# Designing a nanobody against a four-helix bundle protein

The target is a four-helix bundle protein, or possibly a single domain of one.

Target sequence: MAARHNFRKLTIWKEGIELAKETYSTTKIFPTSETYSLTSQMQMCAVSIPSNIAEGTAKRTGKHFLQYLDNSLGSAFEWETQLIIAFEIGYVSKETFKHLERKVQSIQGMITRFIENIEKNIS

The site of interest joins two parts of its chain. One runs from helical Lys28 and Ile29 through the loop residues Phe30 and Pro31 to Thr32. The other leaves a helix bearing Ile84, Phe87, Glu88 and Ile89, turns through a loop from Gly90 to Ser93, and enters a helix bearing Lys94, Glu95 and Phe97.

The binder is a 121-residue nanobody with three variable loops, CDR1, CDR2 and CDR3. Residues are numbered sequentially along each chain, not by an antibody scheme.

Starting design: QVQLVESGGGLVQAGGSLRLSCAASGFTFPVWRMEWYRQAPGKEREGLAFILGDGHGTRYADSVKGRFTISRDNAKNTVYLQMNSLKPEDTAVYYCNVELKLGFLEVDSYWGQGTQVTVSA

A model of the two together, with the target as the first chain:
């Protein structure tokens, strides 16, 4: 088997874990009416970012790995949309919104560059 | 016109209590989260507590957790800060604050004039 990535060493995985931790901290103050709605959705979405990265490292082909990285990137876009909704309805401050927006956009950029590098290796 | 007017400050001995009020007008009060800040001389403004529009969802800075309680009365358009077990280091001007939407992804921040709290040893 070709050398497999150790997902625990990937920057995108580490940053995904940190975003998930900040998501739990941020959403714990959302109204209880959101427990099974926006709170749950953001937490699940944040967890899926590093989860898809890790699962992808177990795949035998670069093509299959890319499918999981695409899913992770999609989750990062979905999470950003949910953050914007939380900001628009007044659940997060401007300072918190700007901080988290920069983090998720950085994660999106890193995943995109990682995808491009893998695509070069399978062409 | 958005107005925030703090009151209830004063001089109190260490270990004492004060209740601050912030009367709000010029916006849909129950929709928006409200915050309390303070600024001691020579220090940067410090966020203390916030409360979501429906009165649920509160958070406190570590420096005041367990001693201060934020609450709101949406019928009176007023937010409160109950301050217990006061210490000399709580001496500061206390401000209330709201962030209101101006448009998509745009907010503006509004502050009251502040109310002085002085805690003597």
């Amino acid at each position: 088997m070709a050398a497999r990535h150790n997902f625990r060493k990937l920057t995108i995985w580490k940053e995904g874990i940190e975003l998930a931790k900040e998501t739990y901290s941020t959403t714990k103050i959302f109204p209880t009416s959101e427990t099974y709605s926006l709170t749950s959705q953001m937490q699940m979405c944040a967890v899926s970012i590093p989860s898809n990265i890790a699962e992808g490292t177990a795949k035998r082909t670069g093509k299959h790995f890319l499918q999981y990285l695409d899913n992770s990137l999609g989750s990062a876009f979905e999470w950003e949309t949910q953050l914007i909704i939380a900001f628009e309805i007044g659940y997060v401050s401007k300072e918190t919104f700007k901080h988290l927006e920069r983090k998720v956009q950085s994660i999106q950029g890193m995943i995109t560059r990682f995808i491009e590098n893998i695509e070069k290796n399978i062409s | 016109q958005v107005q925030l007017v703090e009151s209830g400050g004063g001089l109190v001995q260490a270990g004492g209590s004060l209740r601050l009020s912030c009367a709000a007008s010029g916006f849909t009060f129950p929709v928006w989260r409200m915050e309390w800040y303070r600024q001691a001389p020579g220090k940067e403004r410090e966020g203390l507590a916030f409360i979501l529009g429906d009165g649920h969802g509160t958070r406190y800075a570590d420096s005041v957790k367990g001693r201060f309680t934020i609450s709101r009365d949406n019928a009176k358009n007023t937010v409160y800060l109950q301050m217990n077990s006061l210490k000399p280091e709580d001496t500061a001007v206390y401000y209330c604050n709201v962030e209101l939407k101006l448009g998509f992804l745009e907010v503006d921040s509004y502050w009251g004039q502040g109310t002085q709290v002085t805690v003597s040893a």

Nothing here is measured in the laboratory: all structures and binding effects are computational predictions. Each mutant is made from, and compared with, the best design so far. Initially that is the starting design, which has no reliable predicted placement on the target.

## Val107→Trp

Substituting Val107→Trp in the binder's CDR3 is predicted to be deleterious. Tryptophan offers a much larger nonpolar surface, but neither version docks convincingly, so there are no dependable contacts to explain the result. Valine stays.

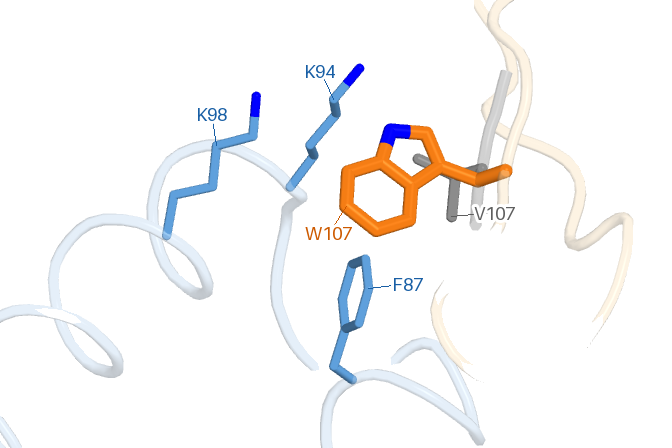
Val107→Trp with target Phe87, Lys94 and Lys98; in the close-ups, the old side chain is gray, the new one orange and the target's residues blue. Each close-up shows one of several predicted models, with close polar atoms joined by dashes; the description keeps to bonds found in a majority of the models.

## Glu99→Tyr and Leu105→Pro

With Glu99→Tyr and Leu105→Pro, both in CDR3, predicted affinity decreases. One exchanges a negative charge for an aromatic ring, while the other constrains the backbone and removes its amide hydrogen. The binder's placement remains uncertain, and neither substitution can be singled out. Both are dropped.

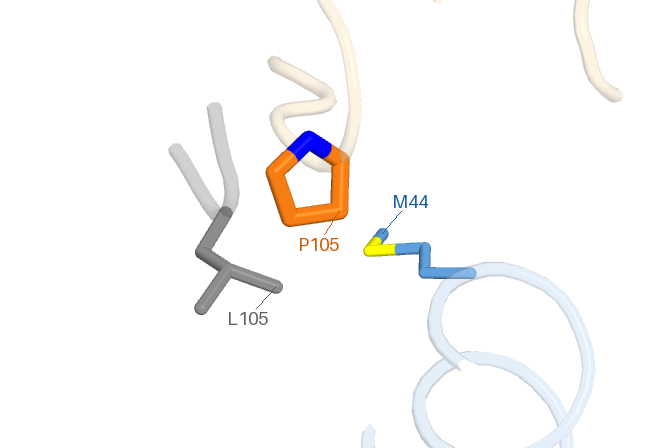
Leu105→Pro with target Met44, the old binder overlaid on the new pose.

## Leu52→Lys and Val107→Arg

The mutant combining Leu52→Lys in CDR2 with Val107→Arg in CDR3 is predicted to bind worse. Each replaces a hydrophobic side chain with a long, positively charged one, which is costly to bury without a partner. With no trustworthy pose, however, we cannot tell whether that is the cause. Neither is kept.

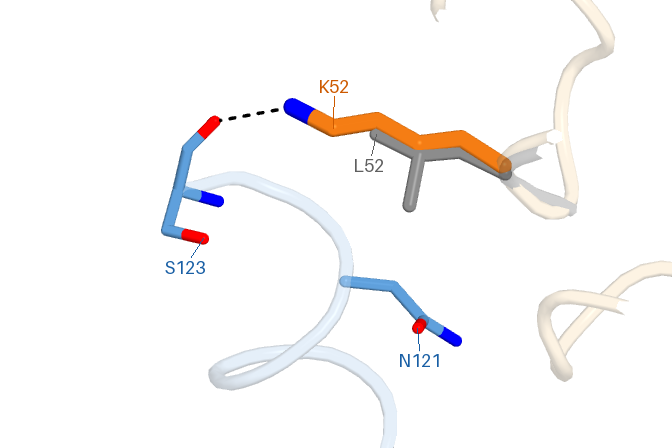
Leu52→Lys with target Asn121 and Ser123, the old binder overlaid on the new pose.

## Lys101→Arg

Lys101→Arg in CDR3 is predicted to destabilize the complex. The positive charge is preserved, though spread over a broader, flat guanidinium group. Docking is still too uncertain to offer a reason, and the starting design remains the best so far.

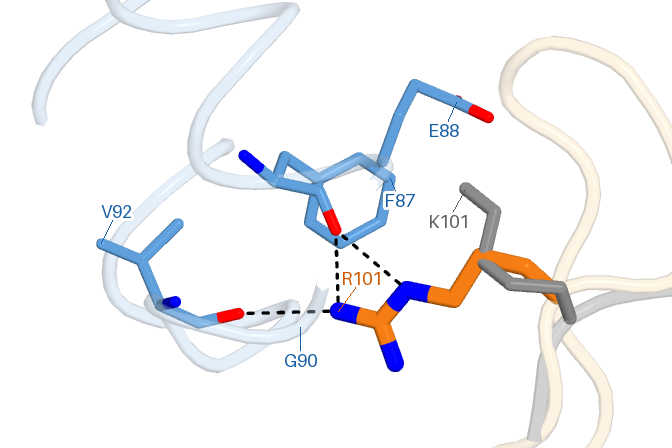
Lys101→Arg with target Phe87, Glu88, Gly90 and Val92.

## Phe50→Val

With Phe50→Val in CDR2, the modelled interface improves. The binder now adopts a credible pose, in which Val50 rests against target Ile29, a natural pairing of branched hydrophobic side chains. Because this substitution is made alone, it earns the credit. Perhaps the bulky phenyl ring obstructed a close approach, although there is no reliable earlier pose to confirm that. This mutant becomes the best design so far.

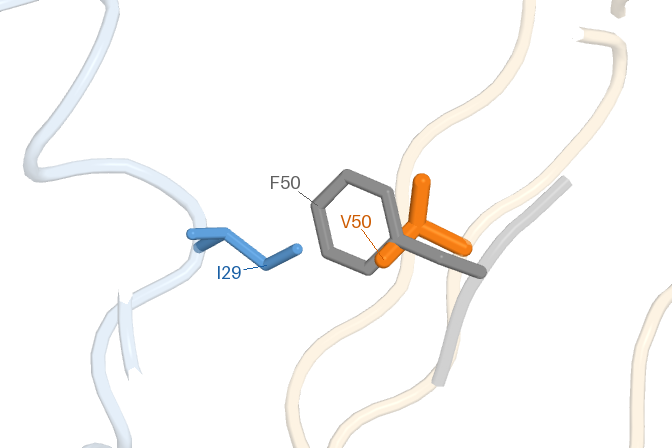
Phe50→Val with target Ile29.

## Gly103→Arg

Predicted affinity decreases when CDR3 takes Gly103→Arg. Glycine only grazes target Glu88, and arginine does no more, forming no salt bridge despite its complementary charge. Meanwhile, binder Leu105 loses its packing against target Phe87. Glycine permits backbone conformations that other residues disfavor, so replacing it may disturb how the loop presents Leu105. Gly103 is retained.

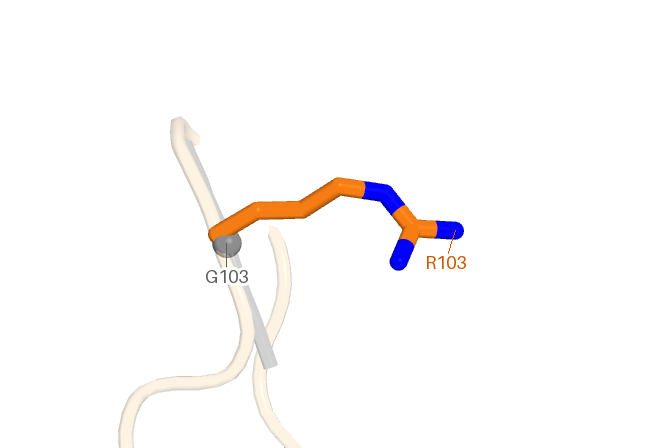
Gly103→Arg, with no target residue near enough to be drawn.

## Leu52→Val and Leu102→Arg

Together, Leu52→Val in CDR2 and Leu102→Arg in CDR3 are predicted to stabilize the complex. Leu52 lies against target Ile29, Phe30 and Pro31, whereas the shorter valine reaches only Ile29. Binder Val50 also loses touch with Ile29. In exchange, binder Trp32 packs against target Tyr91, and binder His56 against target Pro31 and Thr32.

Position 102 makes no persistent contact as either residue. The benefit could come from the redistributed packing, or from putting a polar side chain where leucine has no target partner; the pair cannot distinguish these ideas. Both substitutions are carried forward.

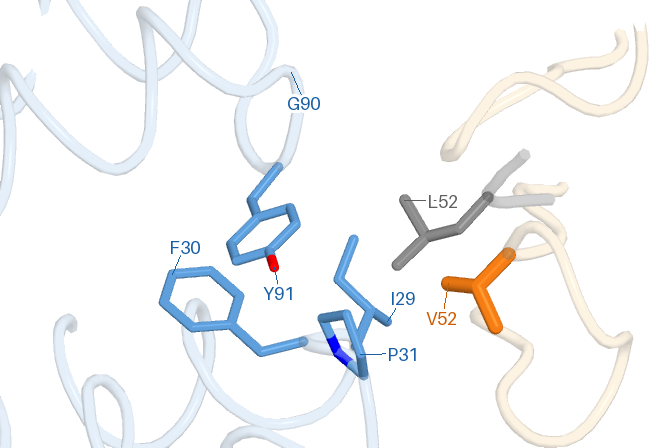
Leu52→Val with target Ile29, Phe30, Pro31, Gly90 and Tyr91.

## Val52→Leu and Lys101→Arg

When Val52→Leu is paired with Lys101→Arg, the modelled interface deteriorates. Leucine recovers its contacts with target Phe30 and Pro31, and Val50 returns to target Ile29. In CDR3, however, Lys101 packs against target Glu88 and forms a salt bridge with it, while arginine turns instead to target Phe87, packing on it and hydrogen bonding to its backbone.

Binder Arg33 also loses a hydrogen bond to the backbone of target Gly90, and binder Trp32 and His56 leave target Tyr91 and Pro31, respectively. These losses plausibly outweigh the recovered packing. The pair is discarded.

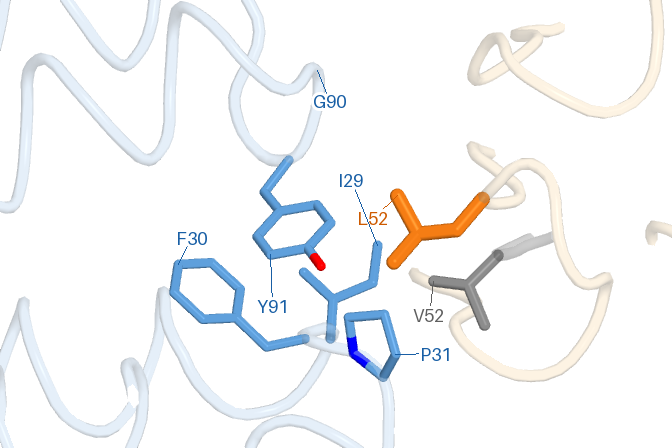
Val52→Leu with target Ile29, Phe30, Pro31, Gly90 and Tyr91.

## Asp54→Asn and Lys101→Arg

Combining Asp54→Asn in CDR2 with Lys101→Arg is predicted to be strongly deleterious. Locally, things look richer: neutral Asn54 packs on target Pro31 where aspartate has no lasting contact, and Arg101 keeps the Glu88 salt bridge while also engaging target Phe87. But binder Trp32 again leaves target Tyr91, Arg33 again loses its bond to Gly90, and His56 parts from target Thr32.

A missing salt bridge therefore cannot be the general explanation for the poor showing of Arg101 mutants. The recurring losses suggest that arginine may unsettle CDR1's hold on the target loop, though Asn54 could contribute here. Neither substitution is kept.

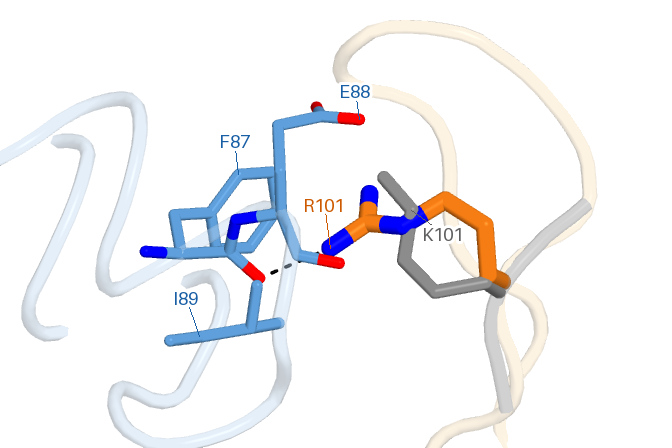
Lys101→Arg with target Phe87, Glu88 and Ile89.

## Phe29→Tyr and Val52→Leu

The mutant carrying Phe29→Tyr in CDR1 and Val52→Leu is predicted to bind better. The pose shifts, and position 52 moves from target Ile29 to pack against the rings of target Pro31 and Tyr91. Binder Arg33 gains a hydrogen bond to the Tyr91 backbone, binder Gly53 bonds backbone to backbone with target Gly90, and framework Arg45 forms a salt bridge with target Glu95. These gains appear to outweigh the loss of Trp32's contact with Tyr91 and of His56's with target Pro31 and Thr32.

Binder position 29 has no stable target contact before or after, so any effect of the added hydroxyl is probably indirect. Notice that the same return to Leu52 fares differently with a different partner, so the credit belongs to the combination. This is now the best design so far.

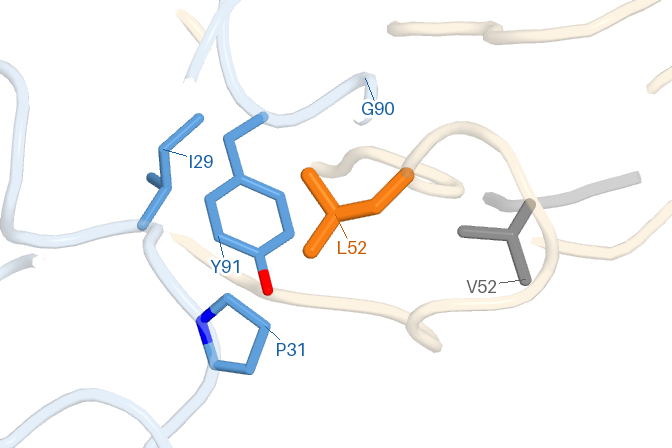
Val52→Leu with target Ile29, Pro31, Gly90 and Tyr91, the old binder overlaid on the new pose.

## Asp54→Asn and Leu100→Pro

Predicted affinity decreases sharply with Asp54→Asn and Leu100→Pro. Asp54 only brushes target Glu88 and Ile89, asparagine makes no sustained contact, and CDR3 position 100 makes none in either form. The larger changes lie elsewhere: binder Trp32 comes away from target Ile89 and Gly90, and the salt bridge from binder Arg45 to target Glu95 breaks, although Leu105 gains target Ile84.

Proline may distort the base of CDR3, but Asn54 has already appeared in another much poorer mutant, so either could be responsible. Both are rejected.

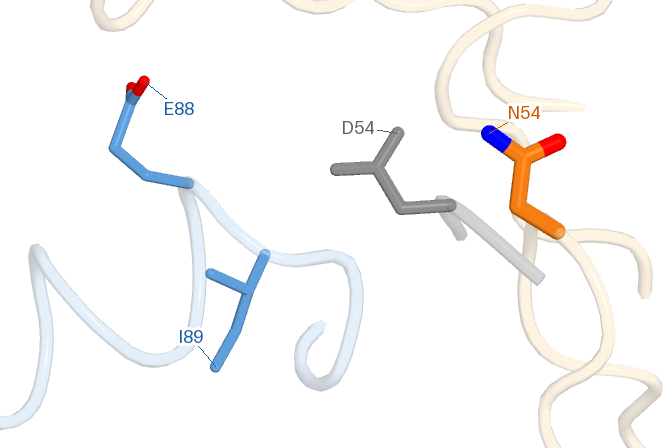
Asp54→Asn with target Glu88 and Ile89.

## Asp54→Leu and Phe104→Asn

Asp54→Leu with Phe104→Asn is predicted to destabilize the complex. Leu54 finds a hydrophobic partner in target Ile89. In CDR3, though, Phe104 covers target Ile84 and Glu88, whereas the small, polar asparagine scarcely reaches Glu88. The lost aromatic packing probably costs more than leucine supplies, although removing the charge at 54 may also matter. The best design so far is unchanged.

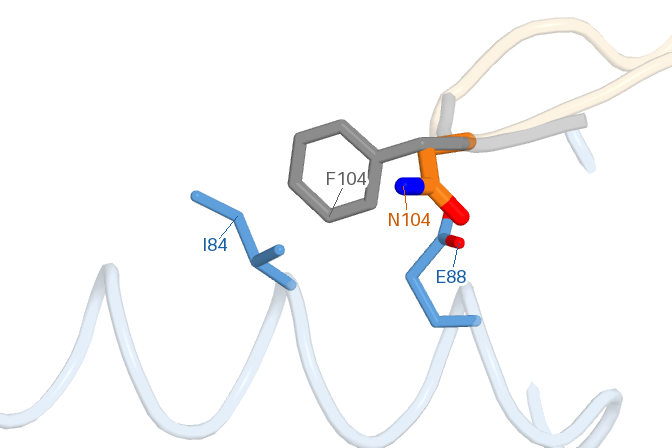
Phe104→Asn with target Ile84 and Glu88.

## Gly53→Ala and Leu105→Tyr

The modelled interface deteriorates markedly with Gly53→Ala and Leu105→Tyr. Alanine lacks glycine's backbone bond to target Gly90, perhaps because its methyl group hinders so close an approach. Neighboring Leu52 slides from target Pro31 toward Gly90, and binder His56 leaves target Tyr91.

Leu105 packs against target Phe87, Glu88 and Phe97. Tyrosine keeps Phe97 and the hydrogen bond from its own backbone to Glu88, and adds a hydrogen bond to target Glu101. Yet it trades packing on Phe87 and Glu88 for target Ile84, which binder Phe104 no longer touches. With both loops disturbed, the blame cannot be divided, and neither substitution is carried forward.

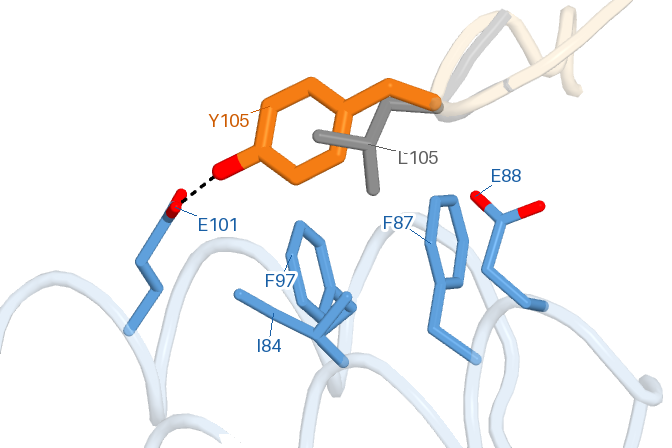
Leu105→Tyr with target Ile84, Phe87, Glu88, Phe97 and Glu101.

## Lys101→Tyr and Phe104→His

With Lys101→Tyr and Phe104→His in CDR3, the binder is predicted to bind far worse. It no longer has a dependable pose at all. Tyrosine cannot replace lysine's salt bridge to target Glu88, and histidine is smaller and more polar than the phenyl ring that lies on target Ile84 and Glu88. Weakening both holds on the same helix is a plausible cause. The pair is dropped.

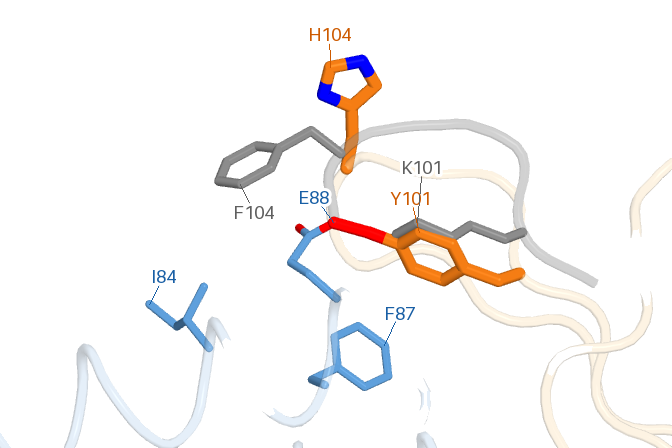
Lys101→Tyr and Phe104→His with target Ile84, Phe87 and Glu88.

## Leu105→Val

On its own, Leu105→Val is predicted to be highly deleterious. Valine still touches target Phe87 and keeps its backbone bond to Glu88, but no longer packs against Glu88 or Phe97. The effects spread: binder Arg33 loses its bond to target Tyr91, Gly53 loses its bond to target Gly90, and Leu52 moves from Pro31 to Gly90.

Leucine's reach thus seems to help seat the whole binder. The Gly53 bond breaks here with glycine intact, so its earlier loss need not have been alanine's doing. Leu105 stays.

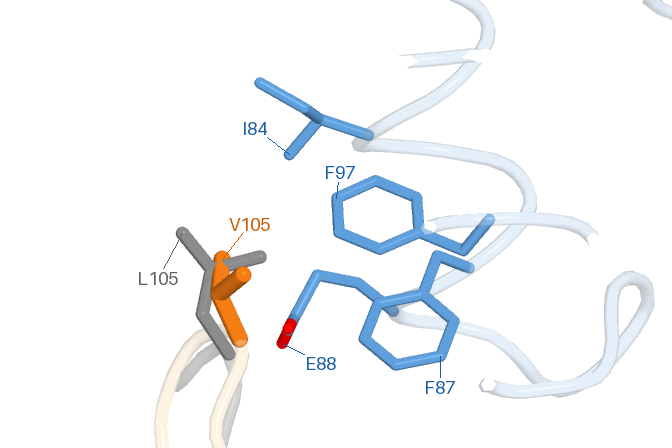
Leu105→Val with target Ile84, Phe87, Glu88 and Phe97.

## The resulting design

The best design overall comes from the Phe29→Tyr and Val52→Leu mutant. Its net differences from the start are Phe29→Tyr, Phe50→Val and Leu102→Arg, since position 52 has returned to leucine. It is predicted to bind far better than the starting design, with a confidently modelled interface.

Final sequence: QVQLVESGGGLVQAGGSLRLSCAASGFTYPVWRMEWYRQAPGKEREGLAVILGDGHGTRYADSVKGRFTISRDNAKNTVYLQMNSLKPEDTAVYYCNVELKRGFLEVDSYWGQGTQVTVSA

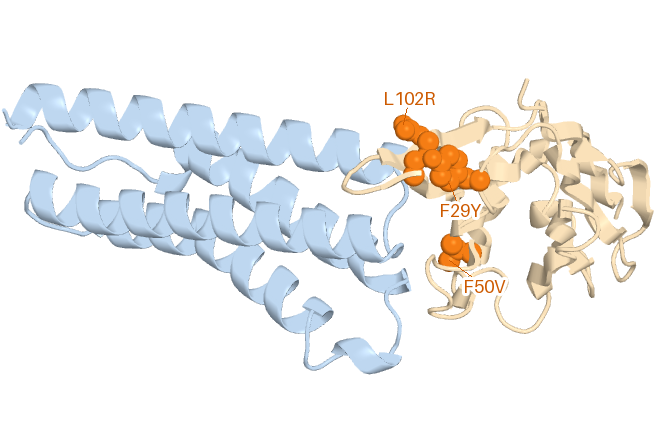
The whole final complex, with the target in pale blue, the binder in pale orange and side chains that differ from the start as orange spheres.

## What this target wants from a binder

On the helical surface formed by target Ile84, Phe87, Glu88 and Phe97, the predictions favor well-fitted hydrophobic side chains and a positive charge, all from CDR3. Leucine at 105 spans Phe87 and Phe97, phenylalanine at 104 covers Ile84, and lysine at 101 pairs with Glu88. Binder Val107 adds packing on Phe87, while Glu99, Val107 and Ser109 engage target Ser93 and Lys94.

At the target loop from Gly90 to Ser93, they favor backbone hydrogen bonds from binder Arg33 and Gly53, with Trp32 and His56 packing around target Ile89 to Tyr91. Binder Leu52 bridges target Pro31 and Tyr91, Arg59 bonds to the backbone of target Lys28 and Phe30, and Arg45 pairs with target Glu95. These contacts come from the modelled complex, and those of Trp32, Arg33, Arg45, His56, Arg59 and Ser109 are untested by substitution.

The predictions also favor valine over phenylalanine at binder position 50, and argue against shortening Leu105 or putting arginine at 101 or 103. With less certainty, because the evidence comes from paired substitutions, they discourage polar residues at 104, proline in CDR3, and replacing Gly53 or Asp54. Above all, they favor substitutions that preserve the hold on both the helices and the loop, since a new local contact often comes with losses elsewhere.